A nanobody against a YciI-like protein, one mutation at a time

A tyrosine on one strand of the target sat at the heart of this site, with helices bearing an arginine and a lysine to one side. The target was a YciI-like protein from Pseudomonadota, possibly one domain of it, and the binder was a 125-residue nanobody. Everything said here about structures and binding came from computed predictions, not measurements.

Target sequence: MKNIFVVILRYIVPIETIDEYRSAHLNFLDHLYTKGVFITSGTQNPRSGGIMLAKAENRSALKTILAEDPFNVHNLAEYQIIEFTPTRYSEKFKAILDETQ

Starting nanobody: QVQLVESGGGSVQAGGSLRLSCAASGSLSSISVLGWFRQAPGKEREGVAALDTRDGSTYYANSVKGRFTVSLDNAKNTVYLQMNSLKPEDTALYYCAAARWSILRPLSLGLYDYWGQGTQVTVSA

Here is the predicted structure of the unmutated complex.
Amino acid sequence: MKNIFVVILRYIVPIETIDEYRSAHLNFLDHLYTKGVFITSGTQNPRSGGIMLAKAENRSALKTILAEDPFNVHNLAEYQIIEFTPTRYSEKFKAILDETQ
Amino acid sequence: QVQLVESGGGSVQAGGSLRLSCAASGSLSSISVLGWFRQAPGKEREGVAALDTRDGSTYYANSVKGRFTVSLDNAKNTVYLQMNSLKPEDTALYYCAAARWSILRPLSLGLYDYWGQGTQVTVSA
């Protein structure tokens, strides 16, 4: 079973600047959802950043993927990466964990 | 609960070498990133080198690549910065820092949890 990563994204520029790159960021996310890398993502409440839940082979692979995020490329956010191994989960979440990509 | 103490600073002529040490009190088992930062007079603090303790990745500012090496001695809870071929522009107060979680850009300041007091490095022409 691959490990799960929590990625915490902290905006370091005004929200107006974040909004200018939002479409590019969402396109980046869409590609990775298609590849099964991201499980879910969302804006923090209050809006100060984002959170992504990801499956990846390892930490280095995820770092390489995240380096291509437009928010990273343009220095709009800082990323904290927390890895954990799921040991308990709901029945519906088990199907996601059983996927190997 | 991690305290960081830098040592090994001093004065050296251009072309010389120094080795900085950063001793940690407390457990490094909860630390994912160790970094070295510096601040020259009149300038902003900048990242110099960093090491991700979980995957062994190292990171260097372009200005120090090939001259500086970051390393960790787990048995001594000490991170080192070996500085070779020193230049006057390397003159700065050097800080050690640690973070609990991995950081995508570990040469950026914003996600480090613990900071040392700094040790002065002076490089004369």
């Amino acid at each position: 079973m691959k490990n799960i990563f929590v990625v915490i994204l902290r905006y370091i520029v005004p929200i107006e600047t974040i909004d200018e790159y939002r479409s590019a960021h969402l396109n980046f996310l869409d590609h990775l959802y298609t590849k099964g890398v991201f499980i879910t993502s969302g804006t923090q409440n209050p809006r100060s950043g984002g959170i992504m839940l990801a499956k990846a082979e390892n930490r280095s692979a995820l770092k390489t993927i995240l380096a291509e995020d437009p928010f990273n490329v343009h220095n709009l956010a800082e990323y904290q990466i927390i890895e954990f191994t799921p040991t308990r989960y709901s029945e519906k979440f088990k199907a996601i964990l059983d996927e190997t990509q | 609960q991690v305290q960081l103490v830098e040592s090994g600073g001093g004065s050296v002529q251009a072309g010389g070498s120094l080795r900085l040490s950063c001793a940690a009190s407390g457990s490094l088992s909860s630390i994912s990133v160790l970094g070295w930062f510096r601040q020259a007079p009149g300038k902003e603090r900048e990242g110099v080198a960093a090491l991700d303790t979980r995957d062994g990745s190292t990171y260097y500012a372009n200005s120090v690549k090939g001259r500086f090496t970051v390393s960790l001695d787990n048995a001594k809870n000490t991170v080192y910065l070996q500085m070779n071929s020193l230049k006057p522009e390397d003159t700065a107060l050097y800080y050690c820092a640690a973070a609990r979680w991995s950081i995508l850009r570990p040469l950026s300041l914003g996600l480090y949890d613990y900071w040392g007091q700094g040790t002065q490095v002076t490089v004369s022409a």

Residues are numbered sequentially along each chain, not by an antibody scheme. At the start, the binder's CDR3 loop formed backbone hydrogen bonds with the target's Tyr79 and Ile81, while CDR2 faced the target's Arg59 and Lys63. Each candidate carried one new binder mutation and was compared with the baseline, the best design up to that point.

I'd call the first candidate, Arg105→His in CDR3, a heavy loser for predicted binding. The arginine had hydrogen-bonded to the target's Asn72, including its backbone. Histidine is shorter and mostly uncharged, but this candidate could not be placed reliably on the target, so the cause stayed uncertain.

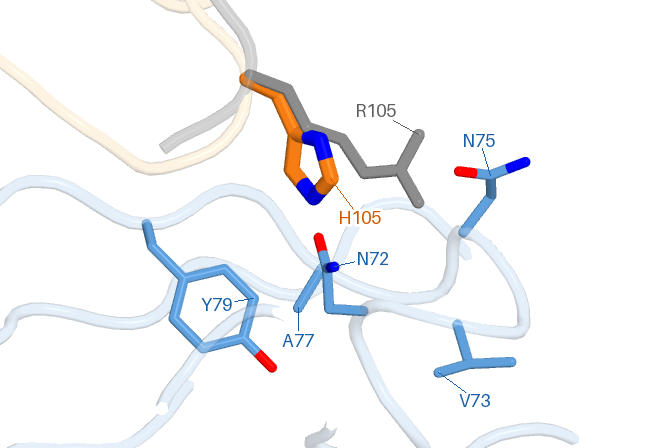
Arg105→His laid onto the earlier design's pose near the target's Asn72, Asn75 and Ala77, with the old side chain gray, the new one orange and target residues blue. These views use one predicted model apiece and draw its polar contacts as dashes; some don't hold up in repeat predictions, and the text doesn't count them.

Carrying Asp52→Gln in CDR2, the nanobody was predicted to be a far weaker binder than the baseline. The aspartate had formed a salt bridge with the target's Lys63, which neutral glutamine cannot do. Losing a negative charge beside a basic patch was a plausible cause, though again no trustworthy pose emerged.

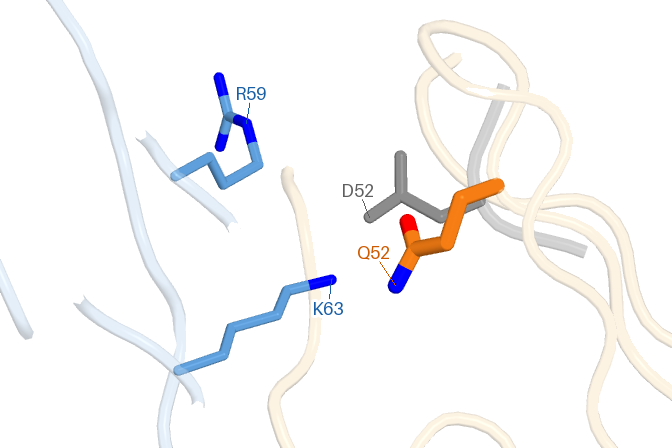
Asp52→Gln with the target's Arg59 and Lys63.

Predicted binding under Leu111→Phe in CDR3 was improved. Leucine had rested against the target's Glu78, Tyr79 and Gln80, and phenylalanine kept these while also reaching Ile8 and Arg10. The broader ring probably covered the strands more fully. Nearby, the binder's Ser108 settled against the target's Glu78 and Ser102 against Arg59, while Gly110 lost its backbone hydrogen bond to Arg10. Phe111 joined the baseline.

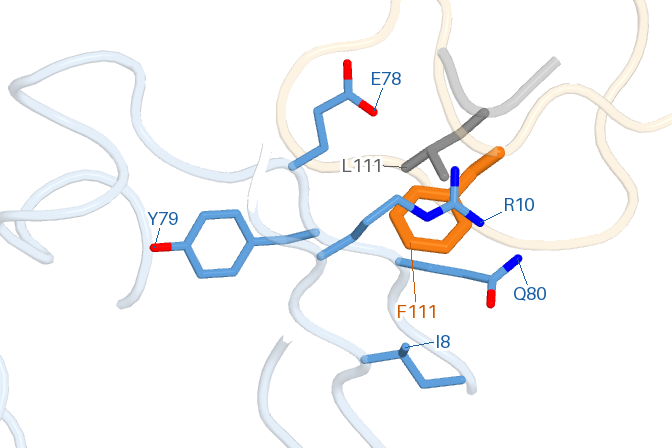
Leu111→Phe with the target's Ile8, Arg10, Glu78, Tyr79 and Gln80.

With Trp101→Phe in CDR3, the modelled interaction was favoured. Both rings lay against the target's Gln80 and Ile82, so the contacts did not explain the gain. The smaller ring may simply have fitted more comfortably. Phe101 was carried forward.

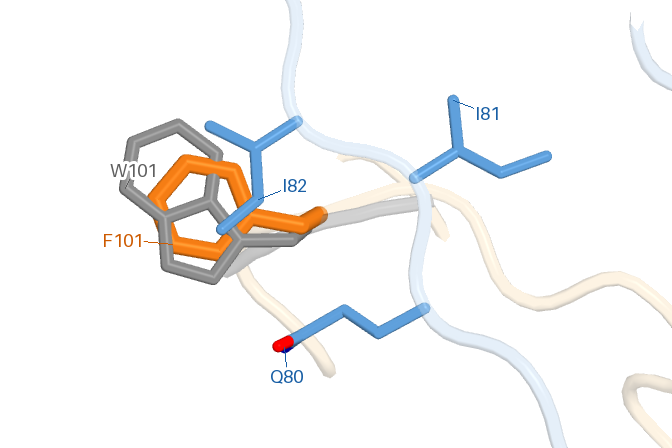
Trp101→Phe with the target's Gln80, Ile81 and Ile82.

Tyr59→Phe in CDR2 brought essentially no change in predicted affinity. The binder's tyrosine had hydrogen-bonded to the target's Lys63 in the starting design, but by now only grazed it. Phenylalanine made no lasting contact, and the binder's Ser102 picked up a hydrogen bond to that lysine. The tyrosine's hydroxyl seemed dispensable, and the baseline stood.

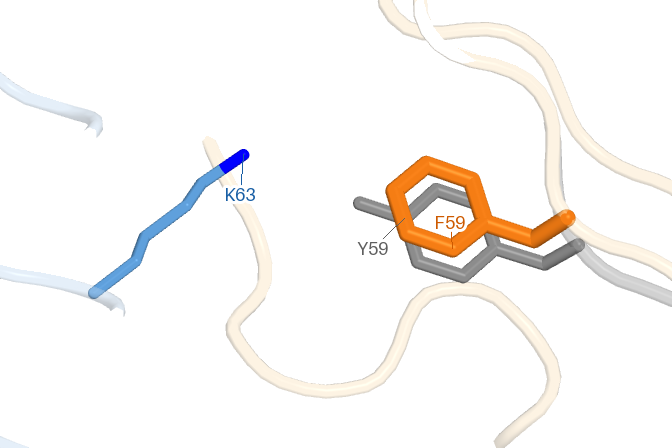
Tyr59→Phe with the target's Lys63.

For Leu104→Tyr in CDR3, predicted affinity was far lower than the baseline's. Leucine had nestled among the target's Lys63, Leu66, Asn72 and Tyr79, pairing its backbone with that of Tyr79. Tyrosine kept the pairing and hydrogen-bonded to Asn72, as did the binder's Arg105 to that residue's backbone, but it exchanged Leu66 for Ala67. The long, flat side chain probably suited this pocket less well than compact leucine.

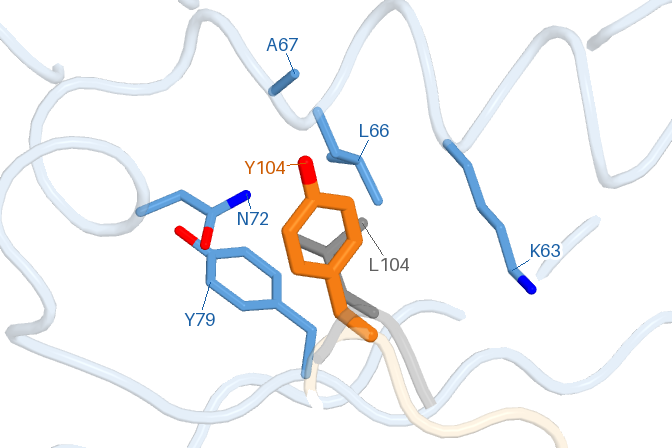
Leu104→Tyr with the target's Lys63, Leu66, Ala67, Asn72 and Tyr79.

I'd count Leu104→Met a large loss for predicted binding. Methionine kept all of leucine's contacts and added the target's Ala67, and Arg105 again bonded to the Asn72 backbone. The contacts therefore offered no explanation. An unbranched, flexible chain may have filled the space less snugly, since touching more residues need not mean fitting them better.

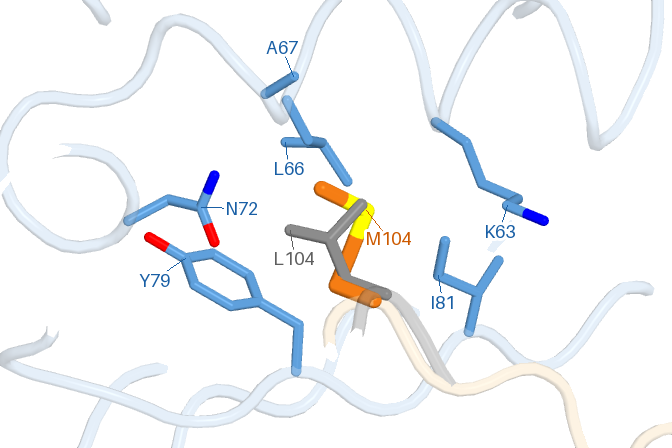
Leu104→Met with the target's Lys63, Leu66, Ala67, Asn72, Tyr79 and Ile81.

Carrying Leu104→Ile, the nanobody was expected to bind far more weakly. Isoleucine retained leucine's partners and also touched the target's Ile81, but the binder's Arg105 lost a hydrogen bond to the backbone of the target's Ala77. Isoleucine has the same volume as leucine and branches nearer the backbone, so the result suggested sensitivity to shape itself.

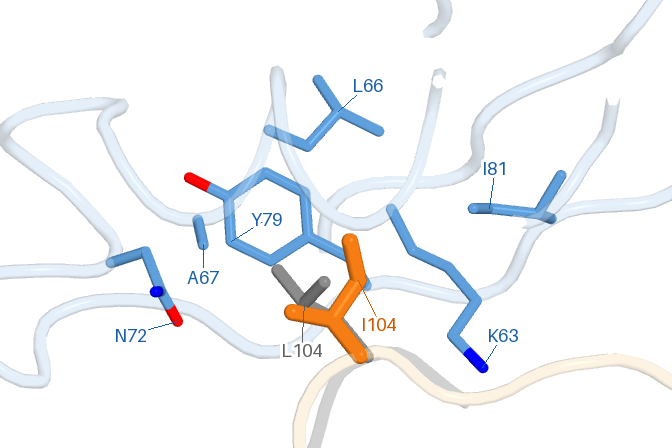
Leu104→Ile with the target's Lys63, Leu66, Ala67, Asn72, Tyr79 and Ile81.

Modelled binding under Ser102→Asp in CDR3 was improved. Serine had touched and hydrogen-bonded to the target's Arg59 while pairing its backbone with Ile81. Aspartate kept the pairing, lay against both Arg59 and Lys63, and formed salt bridges with them. The binder's Asp55 also gained a salt bridge to Arg59. A negative charge apparently suited this basic spot better than a neutral hydroxyl, and Asp102 joined Phe101 and Phe111 in the baseline.

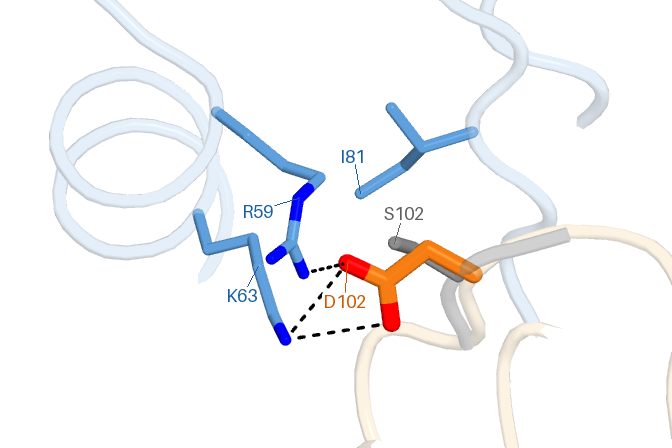
Ser102→Asp with the target's Arg59, Lys63 and Ile81.

With Ile103→Asn in CDR3, the predicted interaction was strongly disfavoured. Isoleucine had only brushed the target's Lys63 and Tyr79, and asparagine added equally faint contact with Gln80 and Ile81. More changed elsewhere in the binder: Arg105 traded the backbone of the target's Ala77 for that of Asn72, Gly110 lost its backbone hydrogen bond to Glu78, and Phe111 left Ile8. The hydrophobic isoleucine may have been supporting the loop's shape.

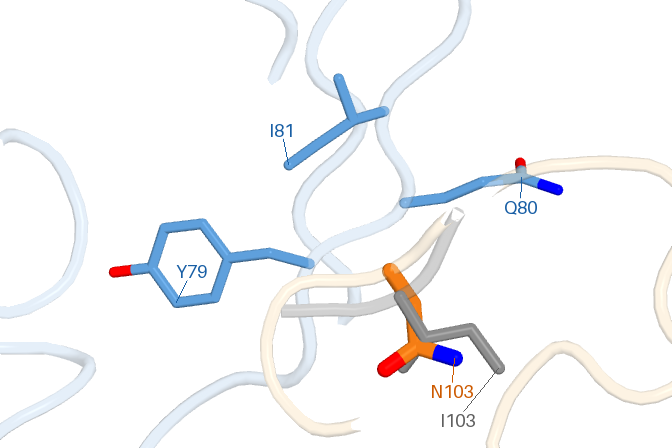
Ile103→Asn with the target's Tyr79, Gln80 and Ile81.

Phe101→Thr gave a large loss in computed affinity. Threonine still touched the target's Gln80 and Ile82, and even hydrogen-bonded to Gln80, but the binder's Phe111 lost contact with the target's Ile8. A small polar side chain probably could not replace the ring's nonpolar surface. Taken with the tryptophan comparison, this pointed to a ring of moderate size.

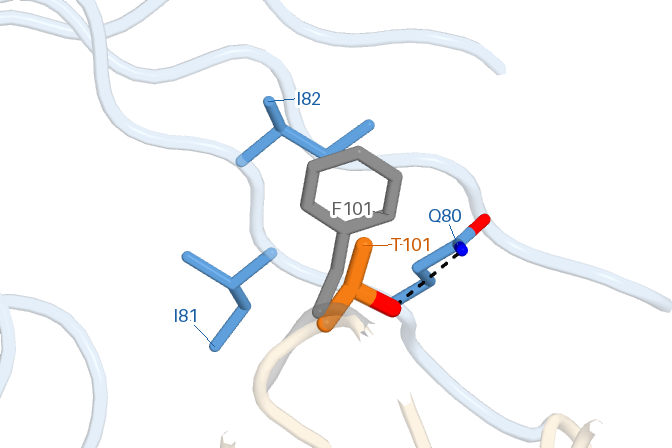
Phe101→Thr with the target's Gln80, Ile81 and Ile82.

For Leu104→Phe, expected affinity fell far below the baseline's. The ring kept leucine's contacts and added the target's Ala67. However, the binder's Asp102 no longer rested against the target's Lys63, and Arg105 switched from the Ala77 backbone to that of Asn72. Because phenylalanine fared badly too, the earlier tyrosine's hydroxyl was unlikely to have been the whole problem.

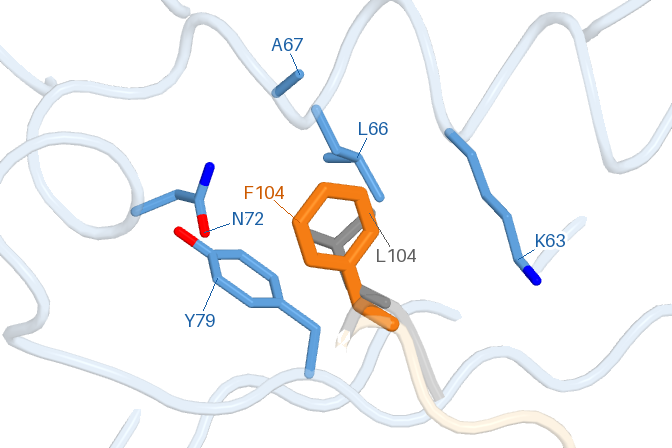
Leu104→Phe with the target's Lys63, Leu66, Ala67, Asn72 and Tyr79.

I'd call Arg105→His, now tried on the updated baseline, a loser for predicted binding, though by less than before. Here arginine had hydrogen-bonded to the target's Asn72 and Asn75 and to the backbone of Ala77. Histidine touched and hydrogen-bonded to Asn72 alone. The contacts left open whether the cost came from the missing bonds or from the ring itself.

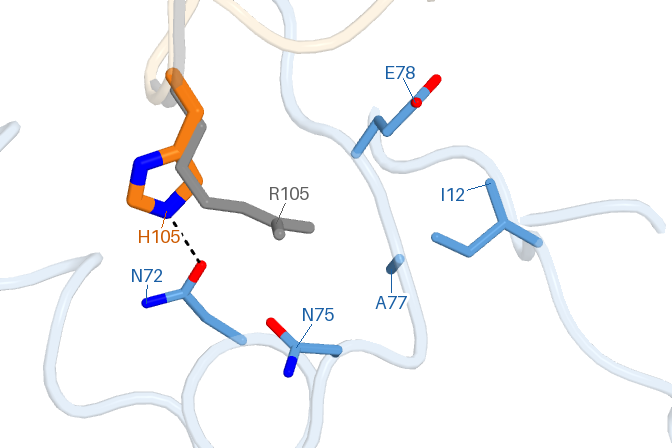
Arg105→His with the target's Ile12, Asn72, Asn75, Ala77 and Glu78.

Carrying Asp102→Glu, the nanobody was modelled as a weaker binder. Glutamate preserved the salt bridges with the target's Arg59 and Lys63 and the backbone pairing with Ile81, but its side chain now leaned on Ile81 instead of Arg59. With charge unchanged, the extra length and flexibility were the likely drawback.

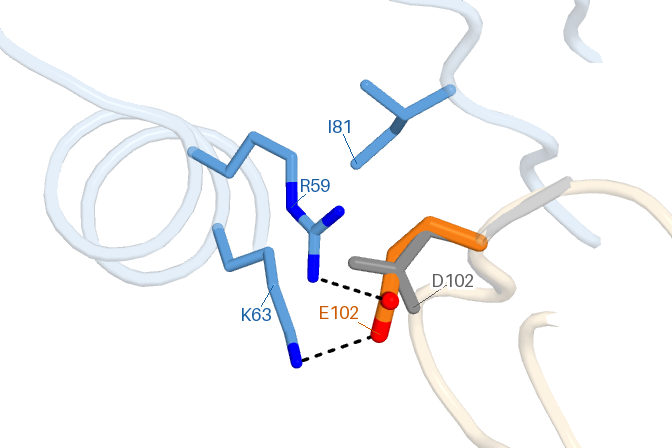
Asp102→Glu with the target's Arg59, Lys63 and Ile81.

Predicted binding under Arg105→Leu was roughly preserved, and the baseline kept its arginine. Leucine gave up all of arginine's hydrogen bonds and merely skimmed the target's Asn72. Those bonds therefore seemed to contribute little overall, perhaps because water could satisfy the same groups. Their loss could not by itself explain the histidine results, which more likely reflected something about that ring.

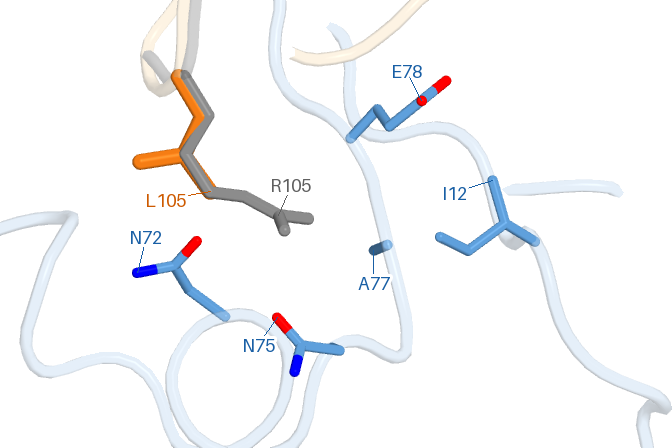
Arg105→Leu with the target's Ile12, Asn72, Asn75, Ala77 and Glu78.

With Leu104→Ile, repeated now that Asp102 was present, the computed interaction was again strongly disfavoured. Isoleucine gained the target's Ile81 but this time lost Asn72, and the binder's Arg105 moved from the Ala77 backbone to that of Asn72. The new salt bridges nearby did not appear to make the pocket more tolerant of a different shape.

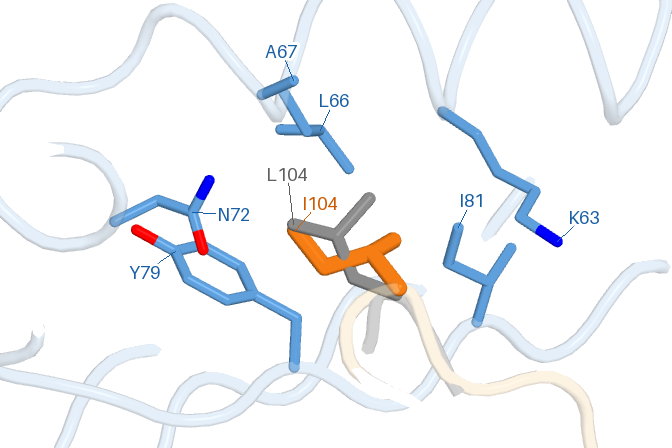
Leu104→Ile with the target's Lys63, Leu66, Ala67, Asn72, Tyr79 and Ile81.

Leu104→Trp produced a large loss in predicted affinity. No dependable pose was found, so its contacts could not be compared with leucine's. The bulkiest side chain was plausibly too big for the space between the target's Leu66 and Tyr79, in keeping with the smaller rings' results.

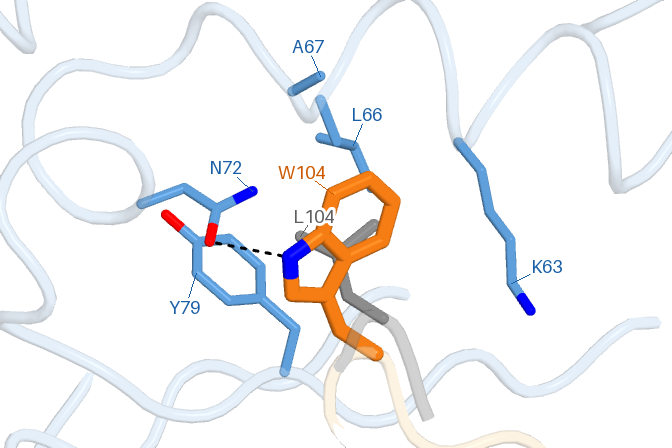
Leu104→Trp with the target's Lys63, Leu66, Ala67, Asn72 and Tyr79.

For Ile103→Gln, predicted affinity was lower than the baseline's, though the drop was milder than with asparagine. Glutamine, like isoleucine, made only glancing contact with the target's Lys63 and Tyr79, so the contacts did not account for it. Both polar replacements fitted the idea that a hydrophobic residue here helped to hold CDR3 in shape.

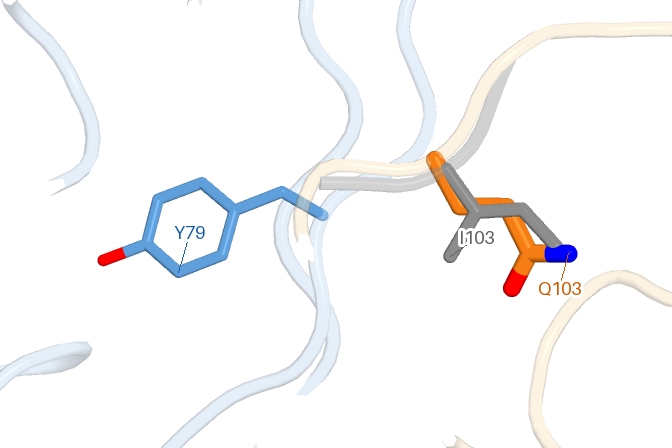
Ile103→Gln with the target's Tyr79.

The best design overall was Trp101→Phe/Ser102→Asp/Leu111→Phe. It was predicted to bind far better than the starting nanobody, and its interface was modelled with confidence.

Final nanobody: QVQLVESGGGSVQAGGSLRLSCAASGSLSSISVLGWFRQAPGKEREGVAALDTRDGSTYYANSVKGRFTVSLDNAKNTVYLQMNSLKPEDTALYYCAAARFDILRPLSLGFYDYWGQGTQVTVSA

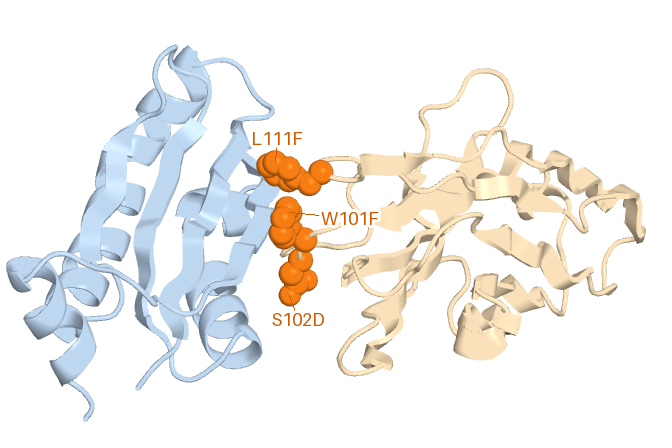
The whole final complex, with the target pale blue, the binder pale orange and the side chains that differ from the start as orange spheres.

The predictions favoured a CDR3 that paired its backbone with the target's Tyr79 and Ile81 and set leucine, at binder position 104, among the target's Lys63, Leu66, Asn72 and Tyr79. They also favoured phenylalanine at binder position 101, over the target's Gln80 and Ile82, and at 111, spanning Ile8, Arg10 and Glu78 to Gln80. The target's Arg59 and Lys63 were best met by negative charge: a short aspartate at binder position 102 bridged both, supported by the binder's Asp52 and Asp55, which ended up paired with Arg59.

The predictions argued against every replacement tried for the binder's Leu104, and against polar amides at 103, threonine at 101, glutamate at 102, glutamine at 52 and histidine at 105. They left room for leucine at binder position 105 and phenylalanine at 59. Overall, they favoured closely fitting nonpolar side chains and a well-placed acid over extra hydrogen bonds.